The target is a CinA C-terminal domain-containing protein from Bacteroidales.

Target sequence: MKKADVQTRIGILLRERSETLSAAESCTGGQISHLVTMVSGSSSYYLGSVTSYAVAVKEKVLGVPAVTVERFGVVSSEVAAAMAEGVRALTGSTYSVSTTGLAEGGDERYPEGTVWIGACGPAGTRTRIYHCDLGRKGNIRRFARVALEFLEEYILENSK

Starting nanobody, numbered sequentially along the chain: EVQLLESGGGEVQPGGSLRLSCAASGFAVDDGEMSWYRQAPGKQREWVSEIFSSGITDYAESVKGRFTISRDNAKNTLYLQMSSLRAEDTAVYYCAKDDISDLTKGNIHWGQGTLVTVKP

The predicted pose of the binder on its target:
């Protein structure tokens, strides 16, 4: 059989392990949540998401330290890590995934199409930077899929 | 080896129709998602449509209701049926296969592109 969509593969994996997932989304705007919930039965492993689009939501809801945002900027490995840690703590999920990046327009450090992705779980927090040049809508869609591919990699590298 | 061979572009009057084809080799068209993108001269590449391995489809708002993405698994071919074409649809159209086997490199396989020109 050909490889299923990443959101389907993650669902199979989490059900096999009786594990759960949450997400903290900035630049992806809910696209990760959309991909996950397209899978029938995802309520058995998907706990929910926070769309922390504004800095205030990252700080107040996810507990991202204000000093981390000030020092490293919203698009940074440090903020991606803190977002993933925050939503995991908030929801009690086994794993979490986070995105913060630039779907359209660059900043002082990064060009348009840059995303920092976080994944958090029992083995700690990992981050990865990714870049694509697909226009705003293409970037958002690819960021969400790459975030889920990174999460799958994280889960598979963490033996039960 | 992944290859994508596009065809079906051409000149058309406003309101006309075209069907773009993308013959795939090296993978099955229902194995992971496939997409159409387009790029007008001097503009950014923009996402047009996608089809997931599940068969679910999605479209950019600017083409919704006018374009239909589909595939024929037996012929291993992706299609974009375009109707009610407008001058702003003029672009080189690309099919894309997203291969994320190495996340650090971010491999998207692109076709050569096929030009669609909608006359003013």
């Amino acid at each position: 059989m050909k490889k299923a969509d990443v959101q389907t593969r993650i669902g199979i994996l989490l059900r096999e392990r009786s594990e759960t997932l949450s997400a903290a989304e900035s630049c992806t705007g809910g696209q990760i949540s959309h991909l996950v919930t397209m899978v029938s039965g995802s309520s058995s492993y998907y706990l929910g998401s926070v769309t922390s689009y504004a800095v205030a939501v990252k700080e107040k809801v996810l507990g991202v330290p204000a000093v981390t945002v000030e020092r490293f900027g919203v698009v940074s490995s440090e903020v991606a890590a803190a977002m993933a840690e925050g939503v995991r703590a908030l929801t009690g999920s086994t794993y979490s995934v986070s995105t913060t990046g630039l779907a359209e327009g660059g900043d002082e450090r990064y060009p348009e199409g840059t995303v920092w992705i976080g994944a958090c779980g029992p083995a700690g927090t990992r981050t990865r930077i990714y870049h694509c040049d697909l226009g705003r809508k293409g970037n958002i869609r690819r960021f969400a899929r790459v975030a889920l591919e990174f999460l799958e990699e994280y889960i598979l590298e963490n033996s039960k | 080896e992944v290859q994508l061979l596009e065809s079906g572009g051409g000149e058309v009057q406003p309101g006309g129709s075209l069907r773009l084809s993308c013959a795939a080799s090296g993978f099955a068209v229902d194995d992971g998602e496939m997409s159409w993108y387009r790029q007008a001269p001097g503009k950014q590449r923009e996402w047009v449509s996608e089809i997931f391995s599940s068969g679910i489809t999605d479209y950019a708002e600017s083409v919704k209701g006018r374009f239909t993405i589909s595939r024929d698994n037996a012929k291993n071919t992706l299609y974009l049926q375009m109707s009610s074409l407008r001058a702003e649809d003029t672009a080189v159209y690309y099919c894309a296969k997203d291969d994320i086997s190495d996340l650090t490199k971010g491999n998207i396989h692109w076709g050569q592109g096929t030009l669609v020109t909608v006359k003013p």

None of these binders was made or assayed; all structures and binding effects are computed predictions.

The first variant carries E50Y in CDR2, replacing a glutamate that forms a salt bridge with target Arg141. Predicted binding is greatly reduced. Tyrosine still lies against the arginine but cannot balance its charge, which probably explains the loss, and binder Asp58 also loses its packing against that residue. The starting design remains the parent, the design on which further substitutions are made.

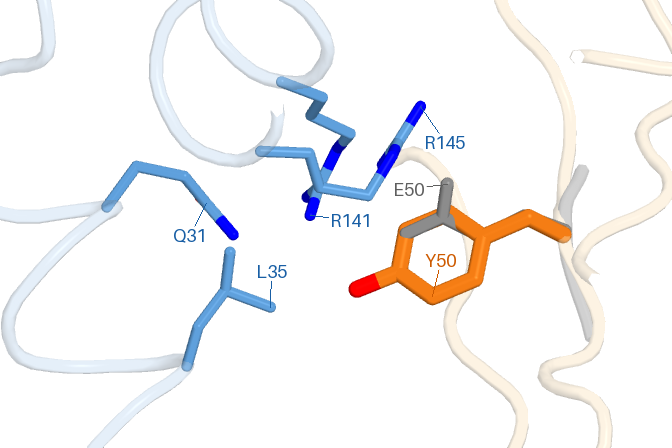
E50Y near target Arg141 and Arg145, with the old side chain in gray, the new one in orange and target residues in blue. Here and below, any dashes link polar atoms that lie close in one sampled model; some don't hold up in repeat predictions, and the text doesn't count them.

F52I/I100Q alters two loops. In CDR2, Phe52 rests on target Asp5, Leu35 and Met38, while in CDR3, Ile100 lies against target Arg145 and Glu149. The pair is predicted to impair binding severely and is not kept. No reliable bound arrangement emerges. Losing the aromatic ring from a partly hydrophobic patch is a plausible cause, but the two effects cannot be separated.

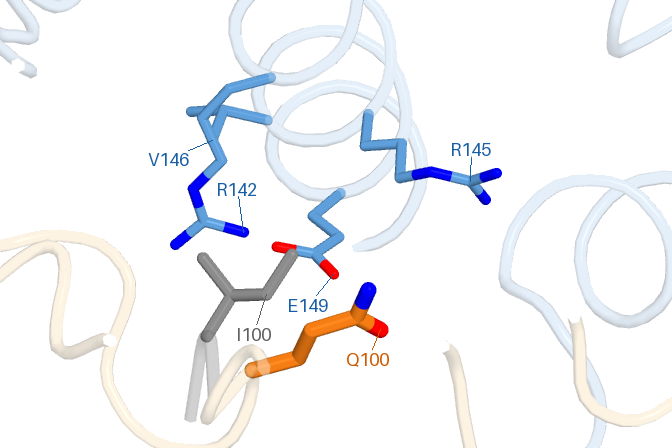
I100Q beside target Arg142, Arg145, Val146 and Glu149.

F52Y/S101T adds a hydroxyl to that same ring and a methyl group to binder Ser101, which has no lasting contact with the target. This variant is expected to enhance affinity and becomes the parent. Tyr52 preserves the ring's packing and gains a hydrogen bond to target Arg141, although binder Glu50 loses packing on that arginine and binder Ser53 gives up some hydrogen bonding to target Asp5. This comparison alone cannot assign the gain to either substitution.

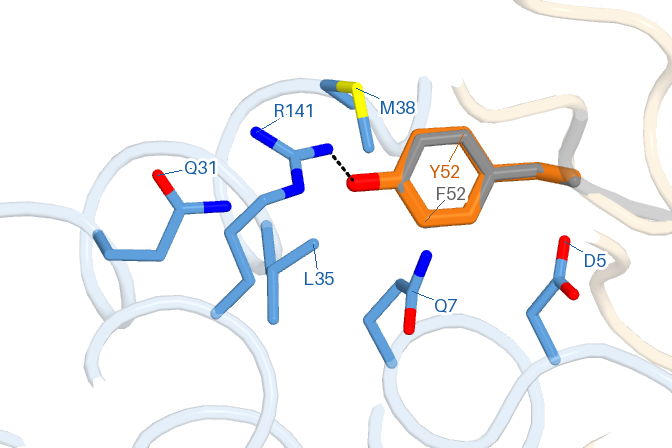
F52Y among target Asp5, Leu35, Met38 and Arg141.

Y52F removes the hydroxyl that bonds to target Arg141, leaving binder Thr101 in place. Predicted binding is essentially unchanged, and the parent keeps Tyr52. Phenylalanine covers the same patch, so the hydrogen bond seems to add little. That points toward Thr101 as a contributor to the earlier gain, though its contacts offer no explanation.

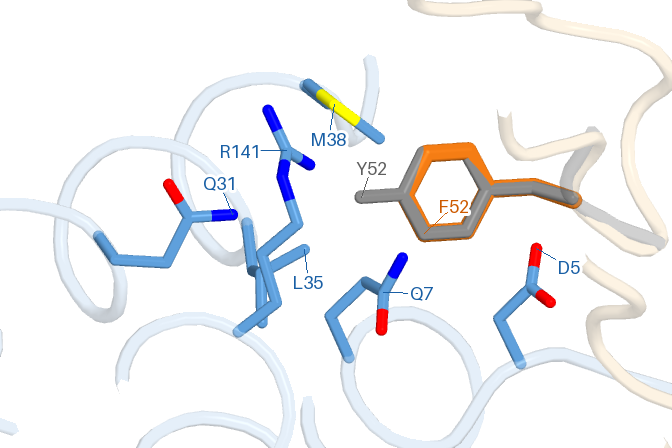
Y52F among target Asp5, Leu35, Met38 and Arg141.

D58E lengthens a CDR2 acid that touches target Arg141 and pairs with its charge. The substitution is predicted to stabilize the complex and is carried forward. Glu58 retains the salt bridge and now also reaches target His34, with both packing and a hydrogen bond. The extra methylene apparently lets one carboxylate serve two partners.

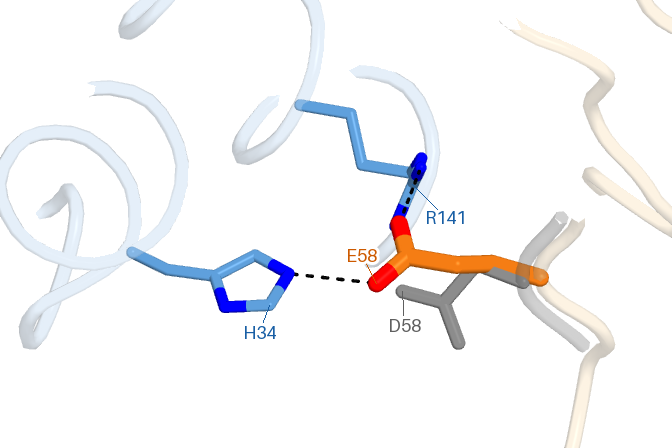
D58E with target His34 and Arg141.

In Y52A/S53D, the binder loses the ring that covers target Asp5, Leu35 and Met38, and an acid replaces Ser53, whose backbone bonds to target Asp5. Predicted binding falls sharply, so the parent stands. The variant cannot be placed on the target with confidence. Alanine would leave the patch uncovered, and the new aspartate could repel Asp5; either or both may be responsible.

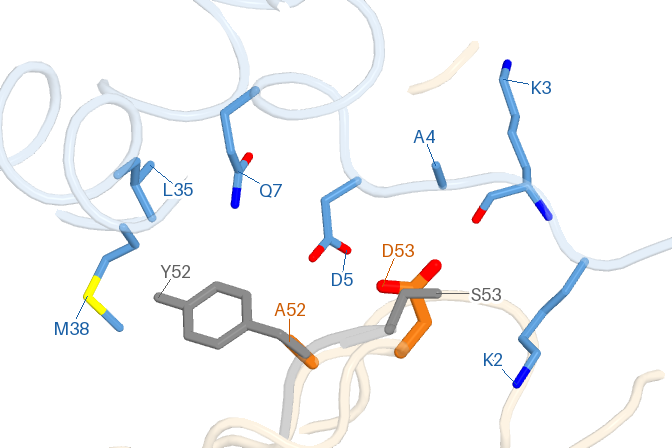
Y52A/S53D near target Lys3, Asp5, Leu35 and Met38.

S54K puts a long, positive side chain in place of binder Ser54, another residue whose backbone bonds to target Asp5. It is expected to reduce affinity and is set aside. Lys54 only grazes target Asp5 and Thr8, and the backbone bond is gone. No salt bridge forms in return, suggesting that the fit of this turn matters more than a nearby opposite charge.

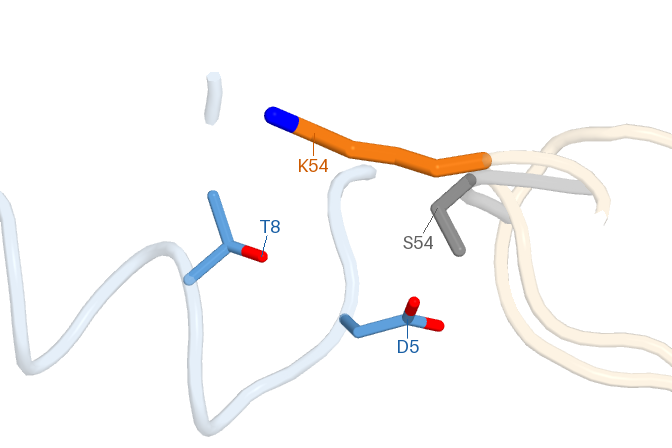
S54K beside target Asp5 and Thr8.

S53M enlarges the neighboring serine, which in the parent holds target Asp5 only through its backbone. Predicted binding stays about the same, and serine is retained. Met53 keeps the bond and lies along target Lys3, Ala4 and Asp5. Meanwhile, binder Asp30 loses contact with target Lys2, and binder Asp31 loses its hydrogen bond to the backbone of target Lys3. The gains and losses may cancel.

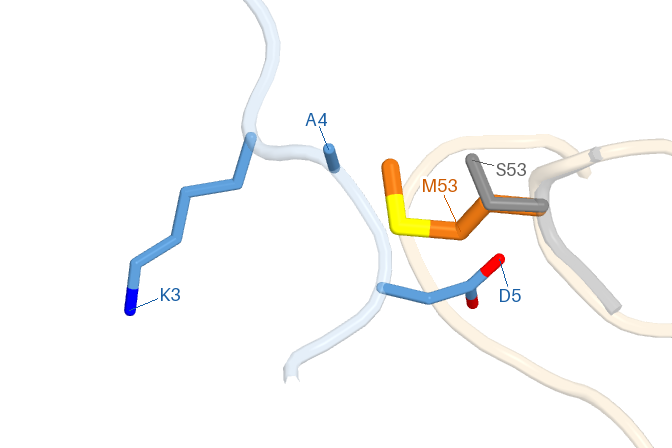
S53M alongside target Lys3, Ala4 and Asp5.

S53Q places a long but polar side chain at the same site next to target Asp5. No appreciable change in affinity is expected, and the parent stays as it is. Gln53 maintains the backbone bond and adds packing against target Lys3 and Ala4. Extra contact with this terminal loop appears to be worth little.

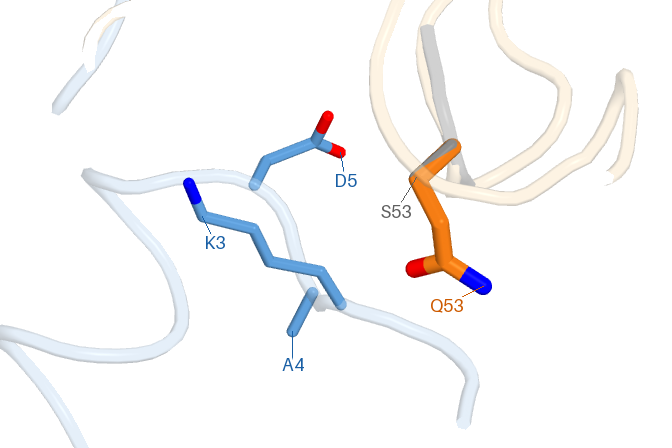
S53Q alongside target Lys3, Ala4 and Asp5.

E33P/G106S changes CDR1 and CDR3 together. Binder Glu33 forms a salt bridge with target Arg145 but also sits near the negative charge of target Asp5, while the backbone of binder Gly106 bonds to target Arg142. The combination is predicted to improve binding and becomes the new parent. Pro33 rests against Arg145 without a salt bridge, and Ser106 bonds to the backbone of target His131. Relief of repulsion, a stiffer CDR1 or the new hydrogen bond could each contribute, and neither substitution is examined alone.

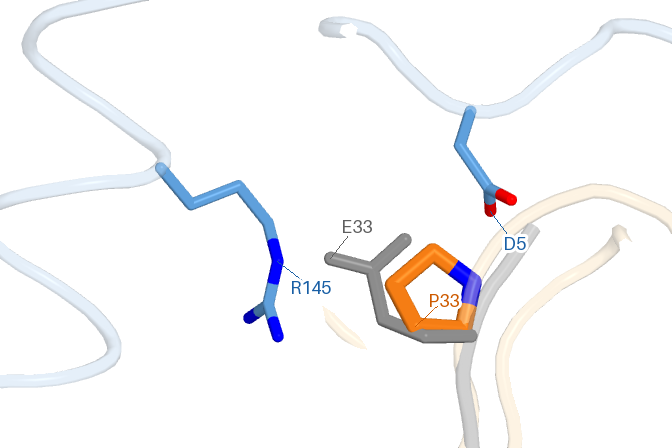
E33P with target Asp5 and Arg145.

E50P replaces a binder glutamate that now pairs with both Arg141 and Arg145 of the target. This is predicted to destabilize the complex severely, and Glu50 stays. No dependable binding geometry is found. As with tyrosine here, the missing charge is a likely cause, and proline may also distort the strand leading into the CDR2 loop.

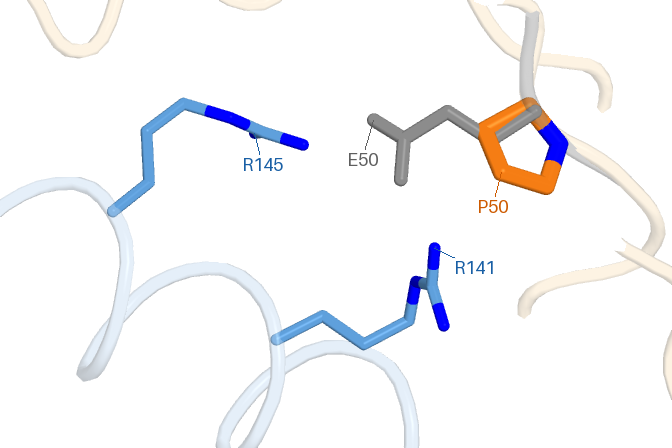
E50P near target Arg141 and Arg145, with the variant superimposed on the parent's pose.

Y52F/E58D removes the hydroxyl bonded to target Arg141 and shortens the acid that spans target His34 and Arg141. Predicted binding is reduced, so neither substitution is adopted. Phe52 keeps its packing and Asp58 its salt bridge, but the hydrogen bonds from both positions disappear. Since Y52F alone is neutral in an earlier parent, the lost reach to His34 is the likelier cause.

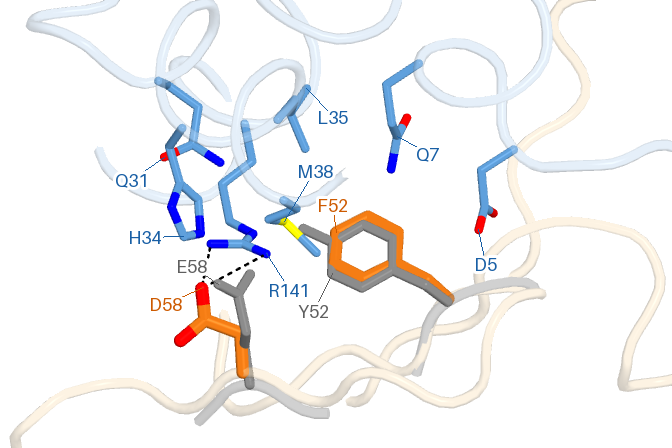
Y52F/E58D with target Asp5, His34, Leu35, Met38 and Arg141.

I100G strips away a CDR3 side chain that lies on target Arg145, Val146 and Glu149. Affinity is predicted to be about the same, and the parent keeps isoleucine. Gly100 makes only glancing contact with target Lys2 and Glu149. The lost packing seems to matter little: a residue can sit in an interface without doing much to hold it together.

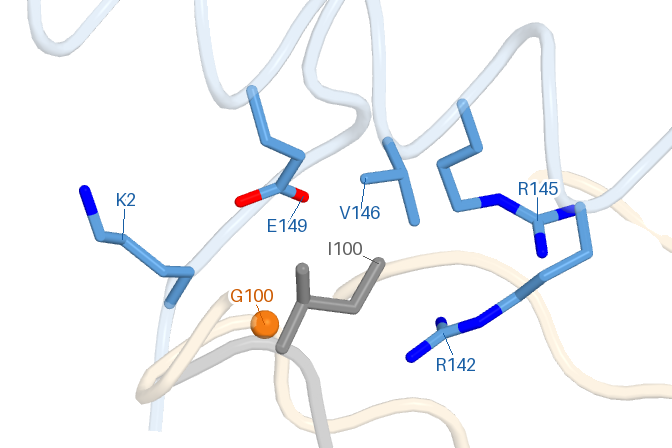
I100G near target Lys2, Arg145, Val146 and Glu149.

D98Q exchanges a CDR3 acid, salt-bridged to target Arg142 and Arg145, for a longer, neutral amide. A large drop in affinity is expected, and the variant is discarded. Gln98 finds no stable partner, and the nanobody shifts on the target. Binder Trp47 parts from target Lys137, and binder Leu103 from target Glu149 and Phe150. Asp98 therefore appears to anchor the orientation of the whole binder.

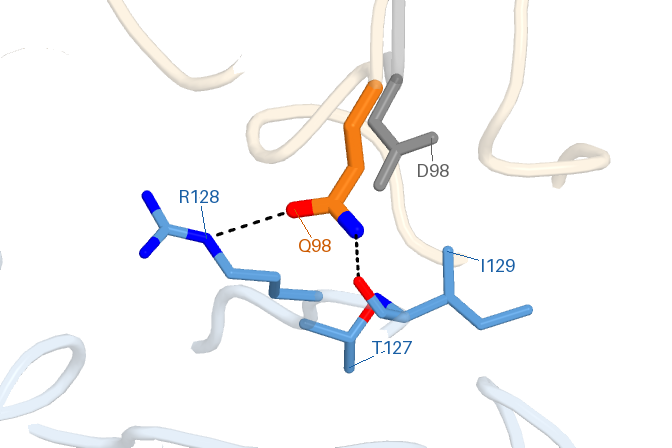
D98Q with target Thr127, Arg128 and Ile129, showing the parent superimposed on the variant's pose.

I100V/N107Y trims the isoleucine resting on target Arg145, Val146 and Glu149, and enlarges binder Asn107, whose backbone bonds to target Arg142. The pair leaves predicted binding much as it is and is not carried forward. Val100 touches only Glu149, while Tyr107 preserves the backbone bond. This fits a tolerant position 100 and a contact at position 107 that depends little on the side chain.

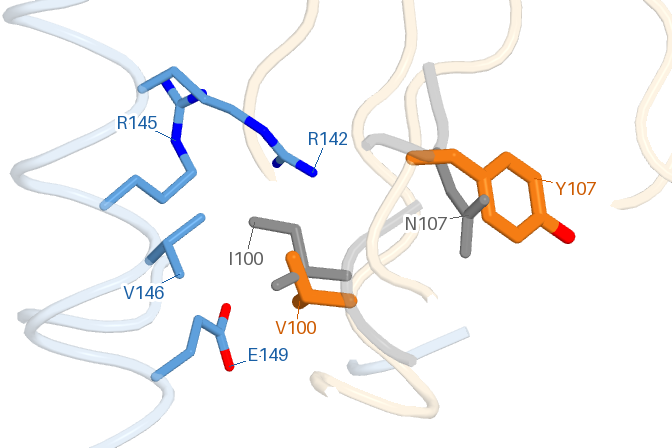
I100V/N107Y beside target Arg142, Arg145, Val146 and Glu149.

S53G removes the side chain of binder Ser53, whose main chain bonds to target Asp5. Predicted binding is effectively unchanged, and serine remains. Glycine makes the same bond, as methionine and glutamine do, so the backbone seems to be what counts here.

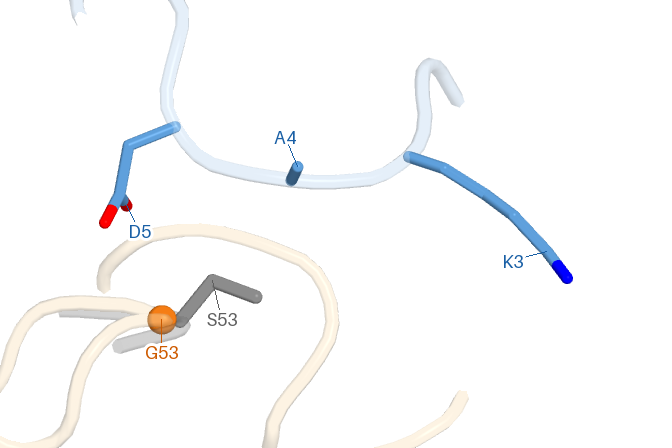
S53G alongside target Lys3, Ala4 and Asp5.

E58H/I108D replaces the glutamate linking target His34 and Arg141, along with a CDR3 isoleucine nestled against target Leu134 and Arg142. The variant is predicted to impair binding greatly and is not kept. It yields no trustworthy model of the complex. Histidine would forfeit the salt bridge, and aspartate would put a charge against a hydrophobic leucine, but their separate shares are unknown.

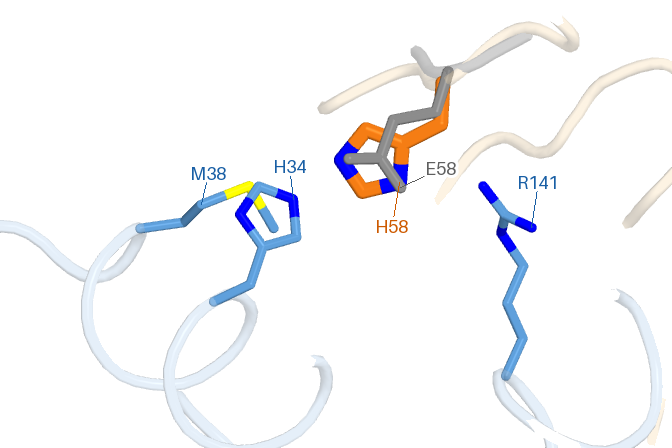
E58H near target His34, Met38 and Arg141.

The best design overall is thus the parent carrying E33P/F52Y/D58E/S101T/G106S. Its predicted binding is greatly improved over that of the starting nanobody, and its interface is modelled with confidence.

Final sequence: EVQLLESGGGEVQPGGSLRLSCAASGFAVDDGPMSWYRQAPGKQREWVSEIYSSGITEYAESVKGRFTISRDNAKNTLYLQMSSLRAEDTAVYYCAKDDITDLTKSNIHWGQGTLVTVKP

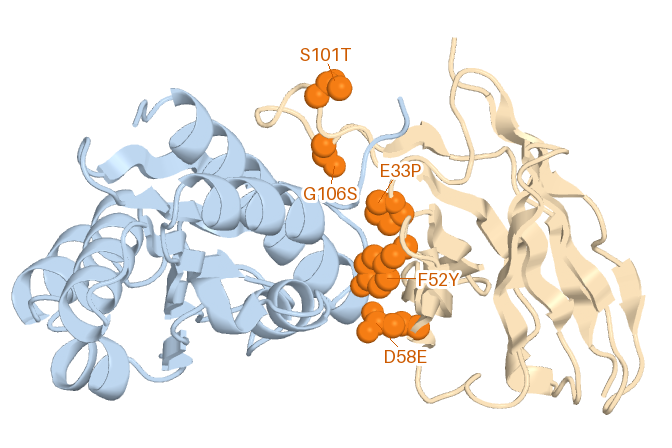
The final complex, with the target in pale blue, the binder in pale orange and the side chains that differ from the start as orange spheres.

Above all, the predictions favor a binder that meets the target's helical arginines, Arg141, Arg142 and Arg145, with well-placed acids. Binder Glu50 and Asp98 have the clearest support, and glutamate is preferred to aspartate at position 58, probably because it also reaches target His34. Not every salt bridge is needed: proline serves at position 33, at least alongside Ser106.

Around these charges, the favored designs keep an aromatic ring, tyrosine or phenylalanine, at binder position 52 over target Leu35 and Met38, and a hydrophobic Ile108 on target Leu134. The evidence against losing either comes only from paired substitutions. Framework residues Tyr37 and Trp110 also cover Leu134 but are not varied. Binder Ser54 is preferred to lysine beside target Asp5, and Thr101 may help for reasons that remain unclear.

Binder positions 53 and 100 accept side chains of quite different sizes with little predicted effect. What the predictions argue against is neutralizing position 50 or 98, shortening Glu58 or disturbing the backbone bond at position 54, and, less certainly, removing the ring at position 52 or placing an acid next to target Asp5 or Leu134.